Scientist: The target is the cytotoxic translational repressor of a toxin-antitoxin stability system from Cyanophyceae: MSIEVRYMRSFLADLRNIEDSAFQYVHNFVFVEFVEKPQLHCLPKLRQIDREGIFYRFTIDNYLIGIELKGEIVKFIRIIPMPDV

The starting nanobody, numbered sequentially along its chain, is: EVQLLESGGGEVQPGGSLRLSCAASGFIISEAWMSWYRQAPGKQREWVSTIFDDGTTKYAESVKGRFTISRDNAKNTLYLQMSSLRAEDTAVYYCAKLLDPGSESPSGGDFFYWGQGTLVTVKP

This is the structural model for those sequences.
Amino acid sequence: MSIEVRYMRSFLADLRNIEDSAFQYVHNFVFVEFVEKPQLHCLPKLRQIDREGIFYRFTIDNYLIGIELKGEIVKFIRIIPMPDV
Amino acid sequence: EVQLLESGGGEVQPGGSLRLSCAASGFIISEAWMSWYRQAPGKQREWVSTIFDDGTTKYAESVKGRFTISRDNAKNTLYLQMSSLRAEDTAVYYCAKLLDPGSESPSGGDFFYWGQGTLVTVKP
């Protein structure tokens, strides 16, 4: 029914180290916006990255965010800056 | 068990100052990430500032240079010192606890522990 959201220690460490303006945007999305309406279609550019269909990534601003999806649980794993274009 | 009680809100003139307090119980404030959020009437709650477990801080662009987050670990209390207040700072201000790094969050929705808020009104 509803998606439960969890955060790995690695995700929180990554979030702490991003730029201040990005911290504000990512923080609001991850802890406020997504939690209020935890729907997978709200994750921008969501894409599967493993063979088993467990790990996905999506994009916010200039960051890639890795998640694990198991059943009704979305677990935030990592934040990786996108390379310069 | 986790409880957050905000206080110190009130009415203030533009350019004025106010210090908000958040008394925390049920956990050790220096082991958590503590944040302030605010919500103006009819608007979405927005992040204001965070103090991390190691004492470093981050601020929303709209308050940078005017607001200072701090804590008193002996009193287990979080503070927000607000100065150069503007009409757009009018909002209910909420103290929040984010789970420790590596801790599992509670079930979705309200997994931050939030206080009931304290109203700050900056007169036009």

Colleague: All structures and binding effects here are model predictions, not experimental findings.

Scientist: What is the expected affinity change for the P101L+E104P variant?

Colleague: An increase, so it becomes the running best. In the binder's CDR3, position 101 loses a backbone hydrogen bond to target R9, and both new residues only graze that arginine. The pose shifts and binder L98 gains packing on target L12, but neither edit can be credited alone.

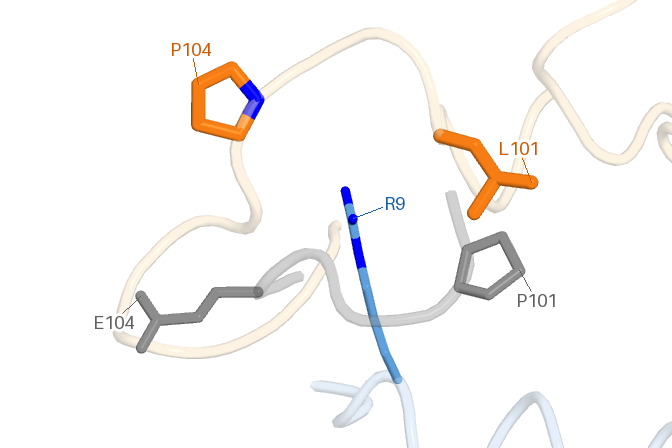
P101L+E104P near target R9, with old side chains gray, new ones orange and target residues blue. The close-ups each come from a single predicted structure, whose polar contacts are dashed; the discussion ignores those that don't recur across predictions.

Scientist: Weaker or stronger: the binder with K58D?

Colleague: Much weaker, by prediction. K58 in CDR2 forms a salt bridge with target D20, packs against target F23 and hydrogen-bonds to the backbone of target R16. A short, negative aspartate would plausibly lose these and repel D20, though the variant cannot be placed reliably.

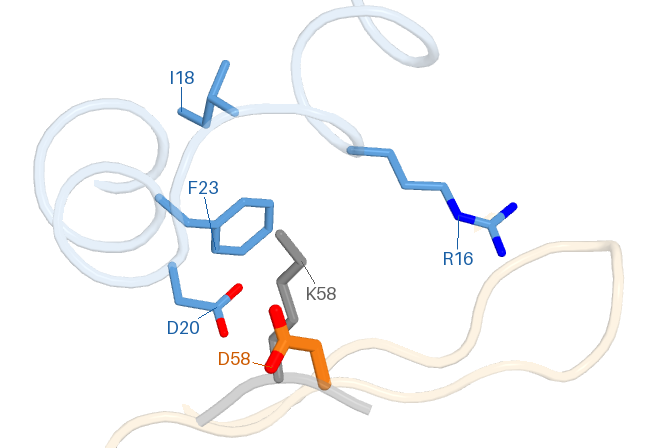
K58D with target R16, I18, D20 and F23.

Scientist: Does S103E+G109E confer improved recognition of the target?

Colleague: No; predicted recognition is about the same, so neither edit is kept. In CDR3, position 103 gives up a backbone hydrogen bond to target R9, and 109 stops brushing target R6, Y7 and M8. Neither glutamate finds a steady partner.

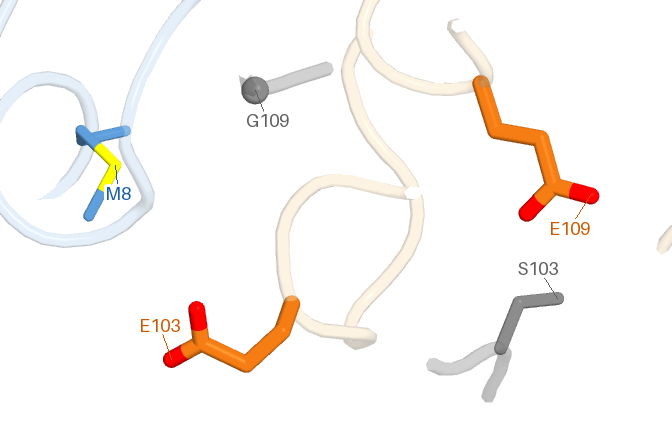
S103E+G109E with target M8.

Scientist: Does binding survive L98F+S105Q intact?

Colleague: Yes, in the model, but without a gain, so the running best stands. In CDR3, the larger F98 keeps target F31 and trades target L12 for F23. Binder Q105 leaves target R9 for R6 and the backbone of Y7. The pose shifts, and gains may simply offset losses.

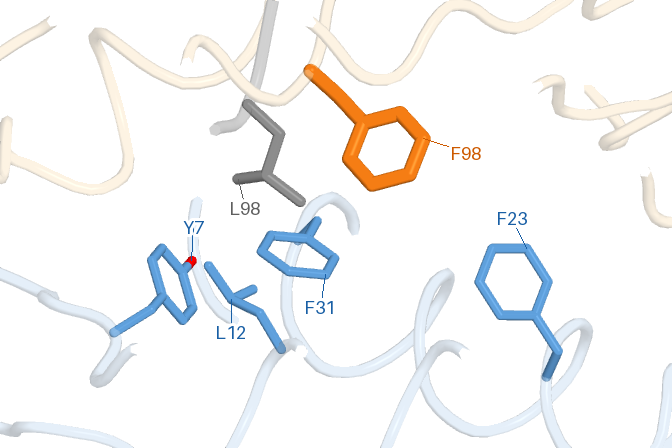
L98F with target Y7, L12, F23 and F31.

Scientist: Is F52E+D110K better, worse, or the same as the running best for binding the target?

Colleague: Far worse, as predicted binding goes, with no dependable pose. Binder F52 in CDR2 lies against target R16 and F23, while binder D110 in CDR3 pairs backbones with target Y7 and salt-bridges target R9. Losing the aromatic ring or reversing the charge could each be costly.

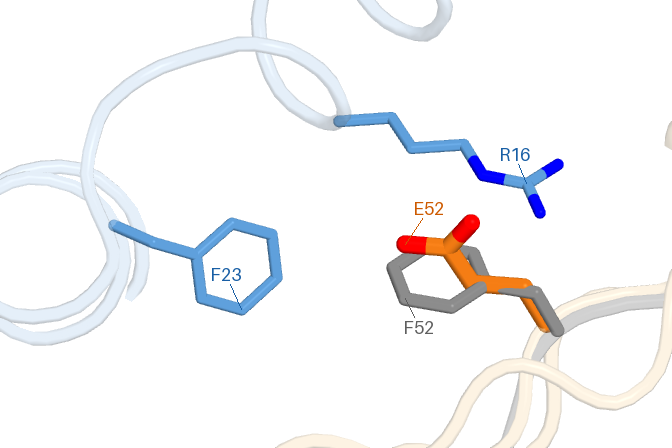
F52E laid onto the earlier pose, with target R16 and F23.

Scientist: What is the expected affinity change for K58F?

Colleague: A decrease, and the binder's placement becomes uncertain. Phenylalanine might still pack against target F23, but it cannot supply lysine's salt bridge or side-chain hydrogen bond. Together with K58D, this suggests that the positive charge near target D20 matters.

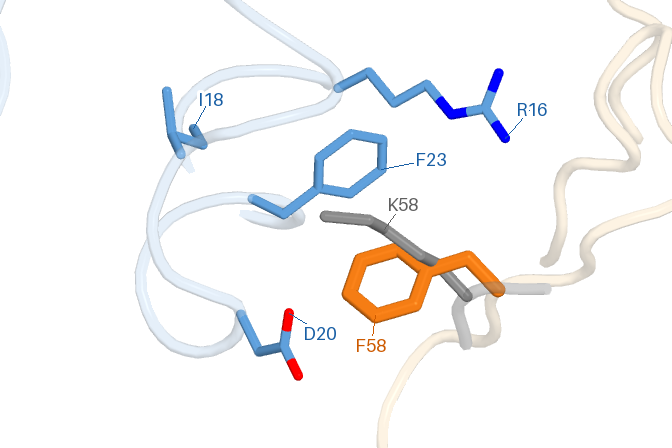
K58F with target R16, I18, D20 and F23.

Scientist: Weaker or stronger: the binder with D53R+S105R?

Colleague: Neither, in the prediction, so the running best stays. Binder position 53, in CDR2, loses its salt bridge to target R16, and 105 loses its hydrogen bond and packing with target R9. Neither new arginine engages steadily, though binder L101 now packs against R9 and may compensate.

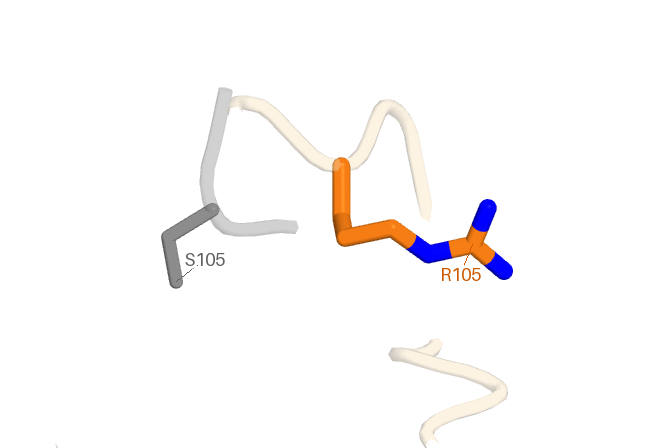
S105R, with no target residue close enough to draw.

Scientist: Does S35E+L101P confer improved recognition of the target?

Colleague: Yes, predicted recognition improves, and both edits carry forward. In CDR1, S35 hardly reaches target H27, whereas the longer glutamate hydrogen-bonds and packs with it, as binder Y37 loses those contacts. The restored P101 rests against target Y7 and R9, where leucine only skims R9. The pose also moves, and each edit's share is unclear.

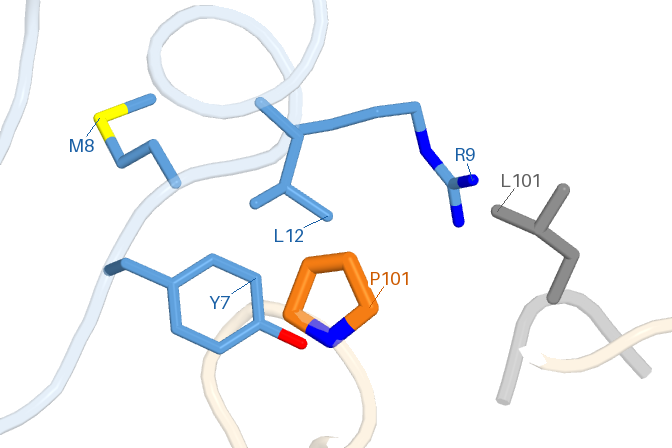
L101P with target Y7, M8, R9 and L12.

Scientist: Does binding survive G108A intact?

Colleague: No, it is predicted to weaken. This CDR3 glycine only brushes target I3, E4 and V5, while alanine pairs backbones with V5 and packs against target V35. Those gains don't explain the decline. The cost may lie in the shifted pose, where binder L98 leaves target Y7 and L12.

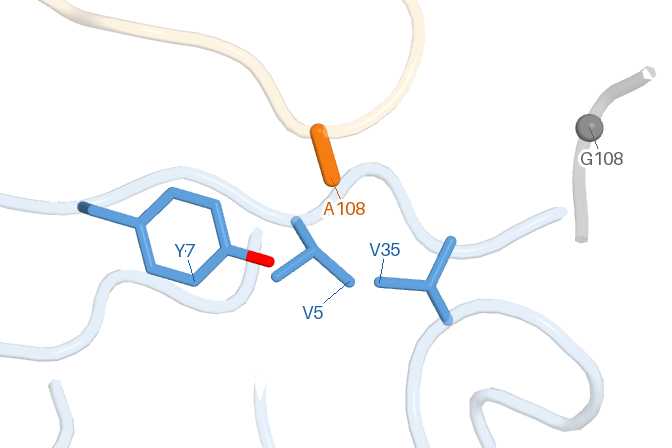
G108A with target V5, Y7 and V35.

Scientist: Is S105V better, worse, or the same as the running best?

Colleague: Better in predicted binding, and it is kept. Binder S105 has no steady partner at this stage, whereas valine makes a backbone-to-backbone hydrogen bond with target V5 and packs against target V35. Valine is hydrophobic and favors an extended backbone, which probably suits lying alongside the target's strand.

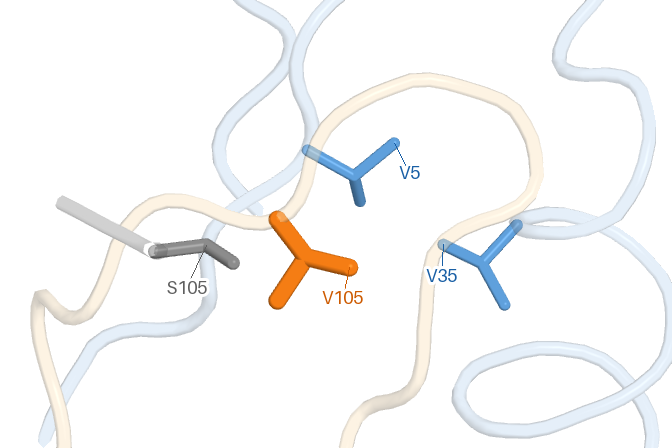
S105V with target V5 and V35.

Scientist: What is the expected affinity change for P106T+F111P?

Colleague: A decrease. In CDR3, F111 covers target V5, R6, Y7, F31 and V35, but proline here only grazes R6 in a shifted pose. Binder position 106 swaps faint contacts with target I3, E4 and V35 for one with M8. This round alone cannot say which edit is responsible.

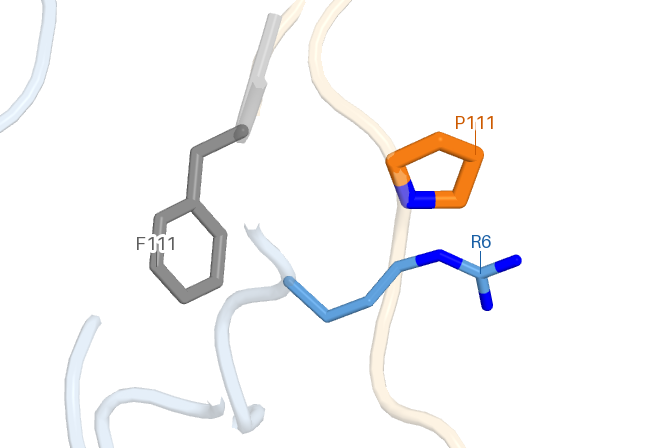
F111P with target R6.

Scientist: Weaker or stronger: the binder with V105Y+F111D?

Colleague: Much weaker, the model predicts. Binder Y105 loses valine's hold on target V5 and V35, binder D111 scarcely meets target Y7, and the pose moves. A charge probably sits poorly on the largely hydrophobic patch that phenylalanine covers, but the bulky tyrosine could be as much to blame.

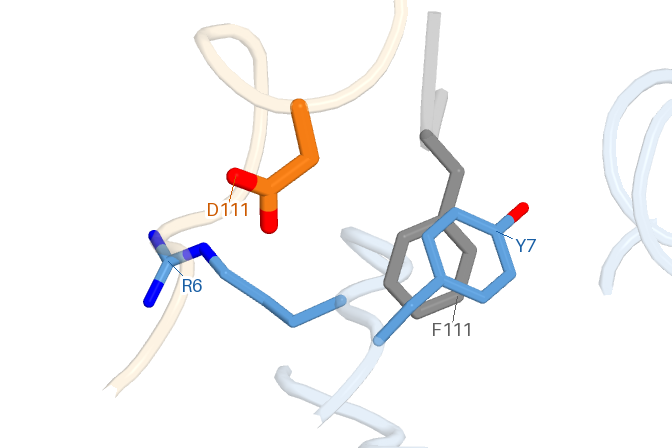
F111D with target R6 and Y7.

Scientist: Does F111P alone confer improved recognition of the target?

Colleague: Yes, modelled recognition improves, making this the running best. Proline covers less than phenylalanine but retains target Y7 and F31. Meanwhile, binder W33, P101 and V105 gain packing on target F31, L12 and V5, respectively. A compact, rigid residue may help the loop settle. This also points to P106T as the liability in the earlier pair.

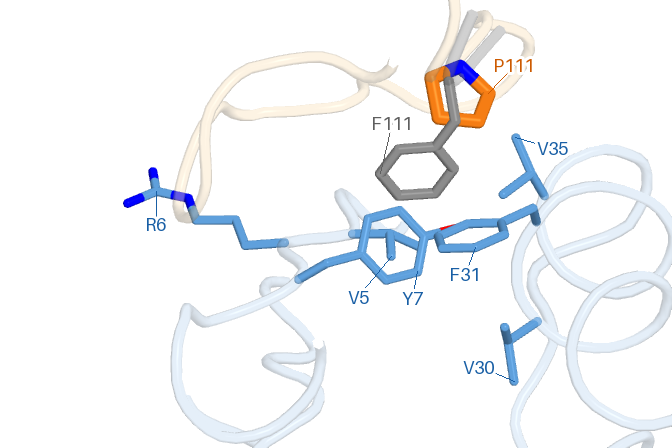
F111P with target V5, R6, Y7, V30, F31 and V35.

Scientist: Does binding survive V105Y+S107M intact?

Colleague: No, predicted binding weakens sharply. Binder V105 and S107 pair their backbones with target V5 and I3, and both bonds disappear. Tyrosine merely skims the target strand from E4 to Y7, and methionine has no lasting contact. The larger side chains may keep CDR3 from lying close, though their effects aren't separated.

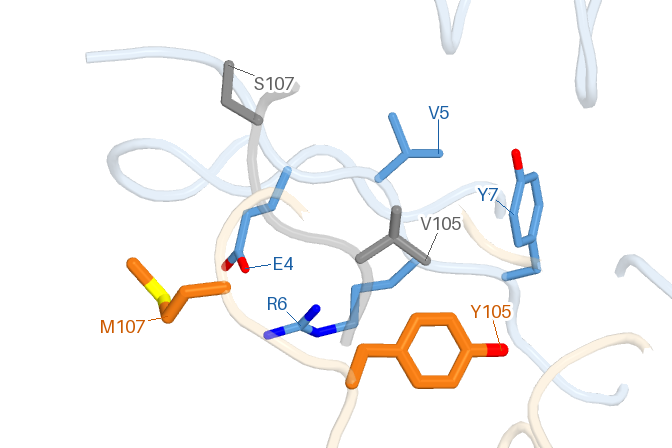
V105Y+S107M with target E4, V5, R6 and Y7.

Scientist: Is P104W better, worse, or the same as the running best?

Colleague: Far worse in predicted binding. Tryptophan keeps proline's packing on target E4 and adds target R6, but binder S107 loses its backbone bond to target I3. Proline may hold the loop in a shape that allows this pairing, which extra bulk does not replace.

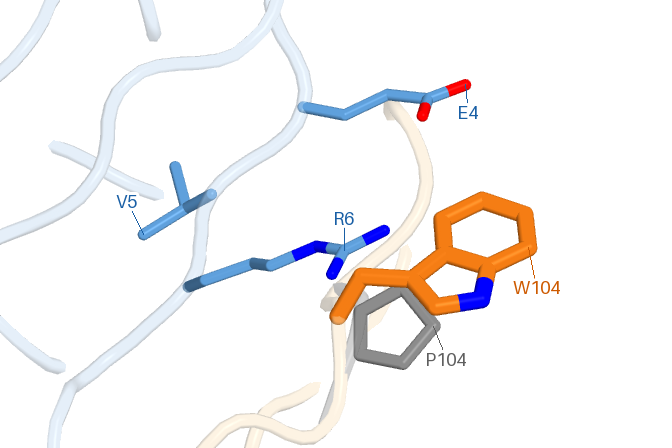
P104W with target E4, V5 and R6.

Scientist: What is the expected affinity change for G102E+G109S?

Colleague: None to speak of, so the pair is dropped. In CDR3, E102 preserves glycine's backbone bond with target Y7 and adds packing on target M8, while position 109 still just brushes target V35. Both sites seem to have room for these side chains without profiting from them.

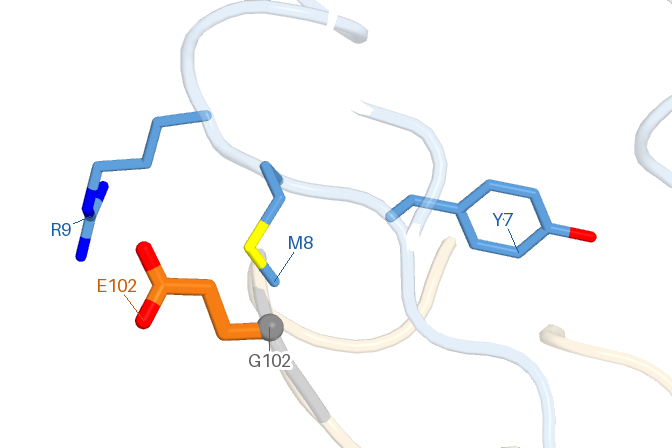
G102E with target Y7, M8 and R9.

Scientist: Weaker or stronger: the binder with P101V?

Colleague: Much weaker, by prediction. Proline sits against target R9 and L12, while valine keeps only a glancing contact with R9. The pose shifts, and binder W33 leaves target L15, F23 and F31. Proline's ring may position this version of the loop, although an earlier design with leucine here improves when E104P accompanies it.

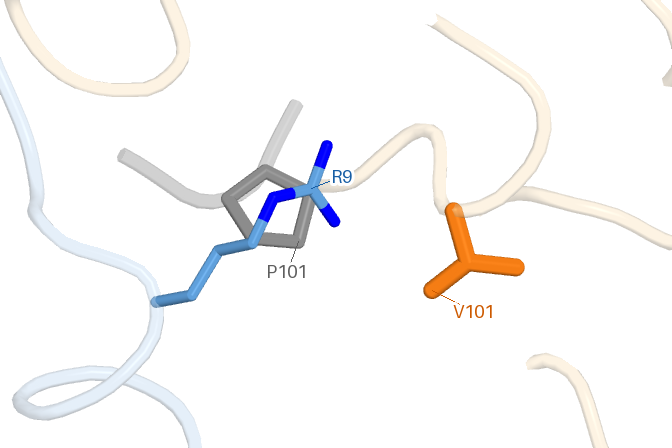
P101V with target R9.

Scientist: Does V105H confer improved recognition of the target?

Colleague: No, predicted recognition worsens greatly. Histidine loses both the backbone bond and the packing with target V5, and the binder changes pose. Like the tyrosine variants, this suggests that a ring fits poorly here. Glutamine and arginine may be tolerated in their earlier pairs because they replace a serine that has no such pairing to lose.

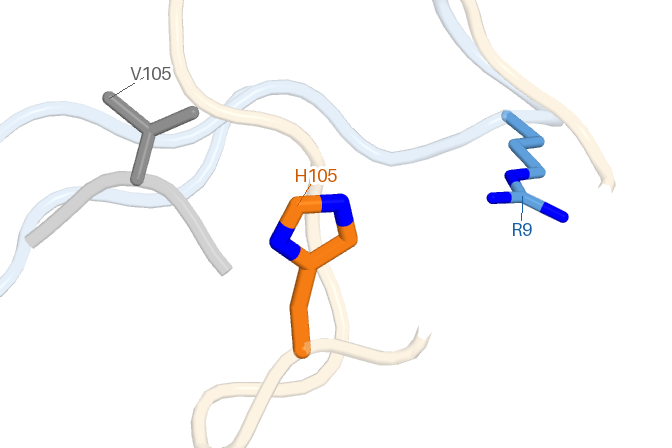
V105H with target R9.

Scientist: Does binding survive S107A intact?

Colleague: No, it is predicted to weaken severely. Binder S107 packs against target S2 and pairs backbones with target I3; alanine does neither. Binder W33 also loses target F23 and F31. Serine's hydroxyl may support the loop's shape, but the contacts don't explain why removing it costs a backbone bond.

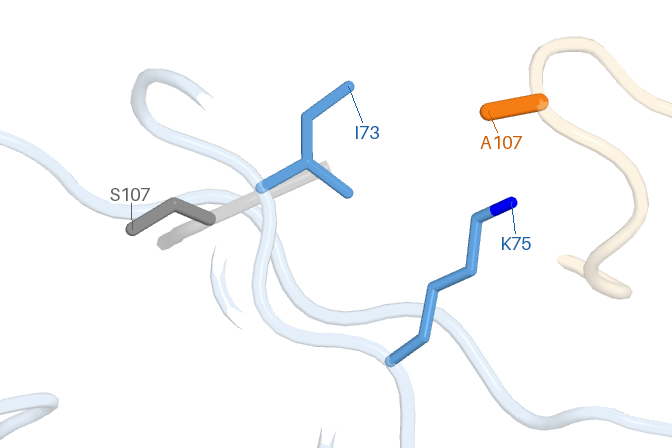
S107A with target I73 and K75, the old binder laid onto the new pose.

Scientist: Which design is best overall?

Colleague: The one carrying S35E+E104P+S105V+F111P, with P101 as in the start. It is predicted to bind far better than the starting design, with a confidently modelled interface: EVQLLESGGGEVQPGGSLRLSCAASGFIISEAWMEWYRQAPGKQREWVSTIFDDGTTKYAESVKGRFTISRDNAKNTLYLQMSSLRAEDTAVYYCAKLLDPGSPVPSGGDPFYWGQGTLVTVKP

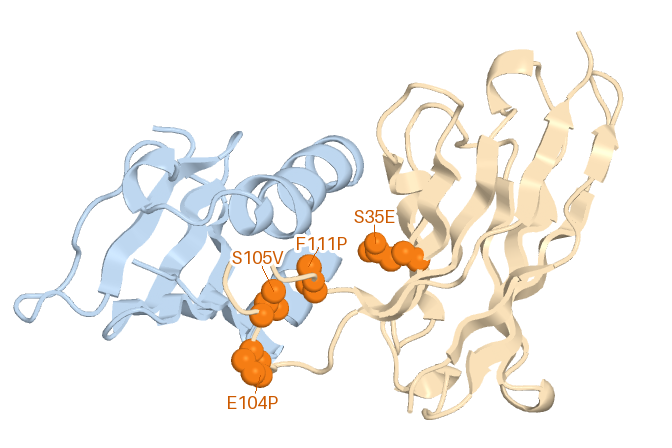
The whole final complex, with the target pale blue, the binder pale orange and side chains that differ from the start as orange spheres.

Scientist: What does this target want from a binder?

Colleague: The predictions favor aromatic and aliphatic cover for the target's helical residues L12, L15, F23 and F31, supplied by binder W33, W47, F52, L98 and F112. Around that patch they favor polar partners: binder E35 for target H27, and a positive K58, alongside K64, for target D20. Binder D53 and D54 meet target R16, although D53 appears dispensable.

They also favor a CDR3 that runs along the target's N-terminal segment, with binder G102, V105 and S107 bonding to the backbones of target Y7, V5 and I3. That arrangement does best with a compact, branched valine at 105, serine at 107, glycine at 108, and prolines at 101, 104, 106 and 111. The predictions argue against removing the charge at binder position 58, placing aromatic rings at 104 or 105, or adding local contact at the expense of that backbone pairing.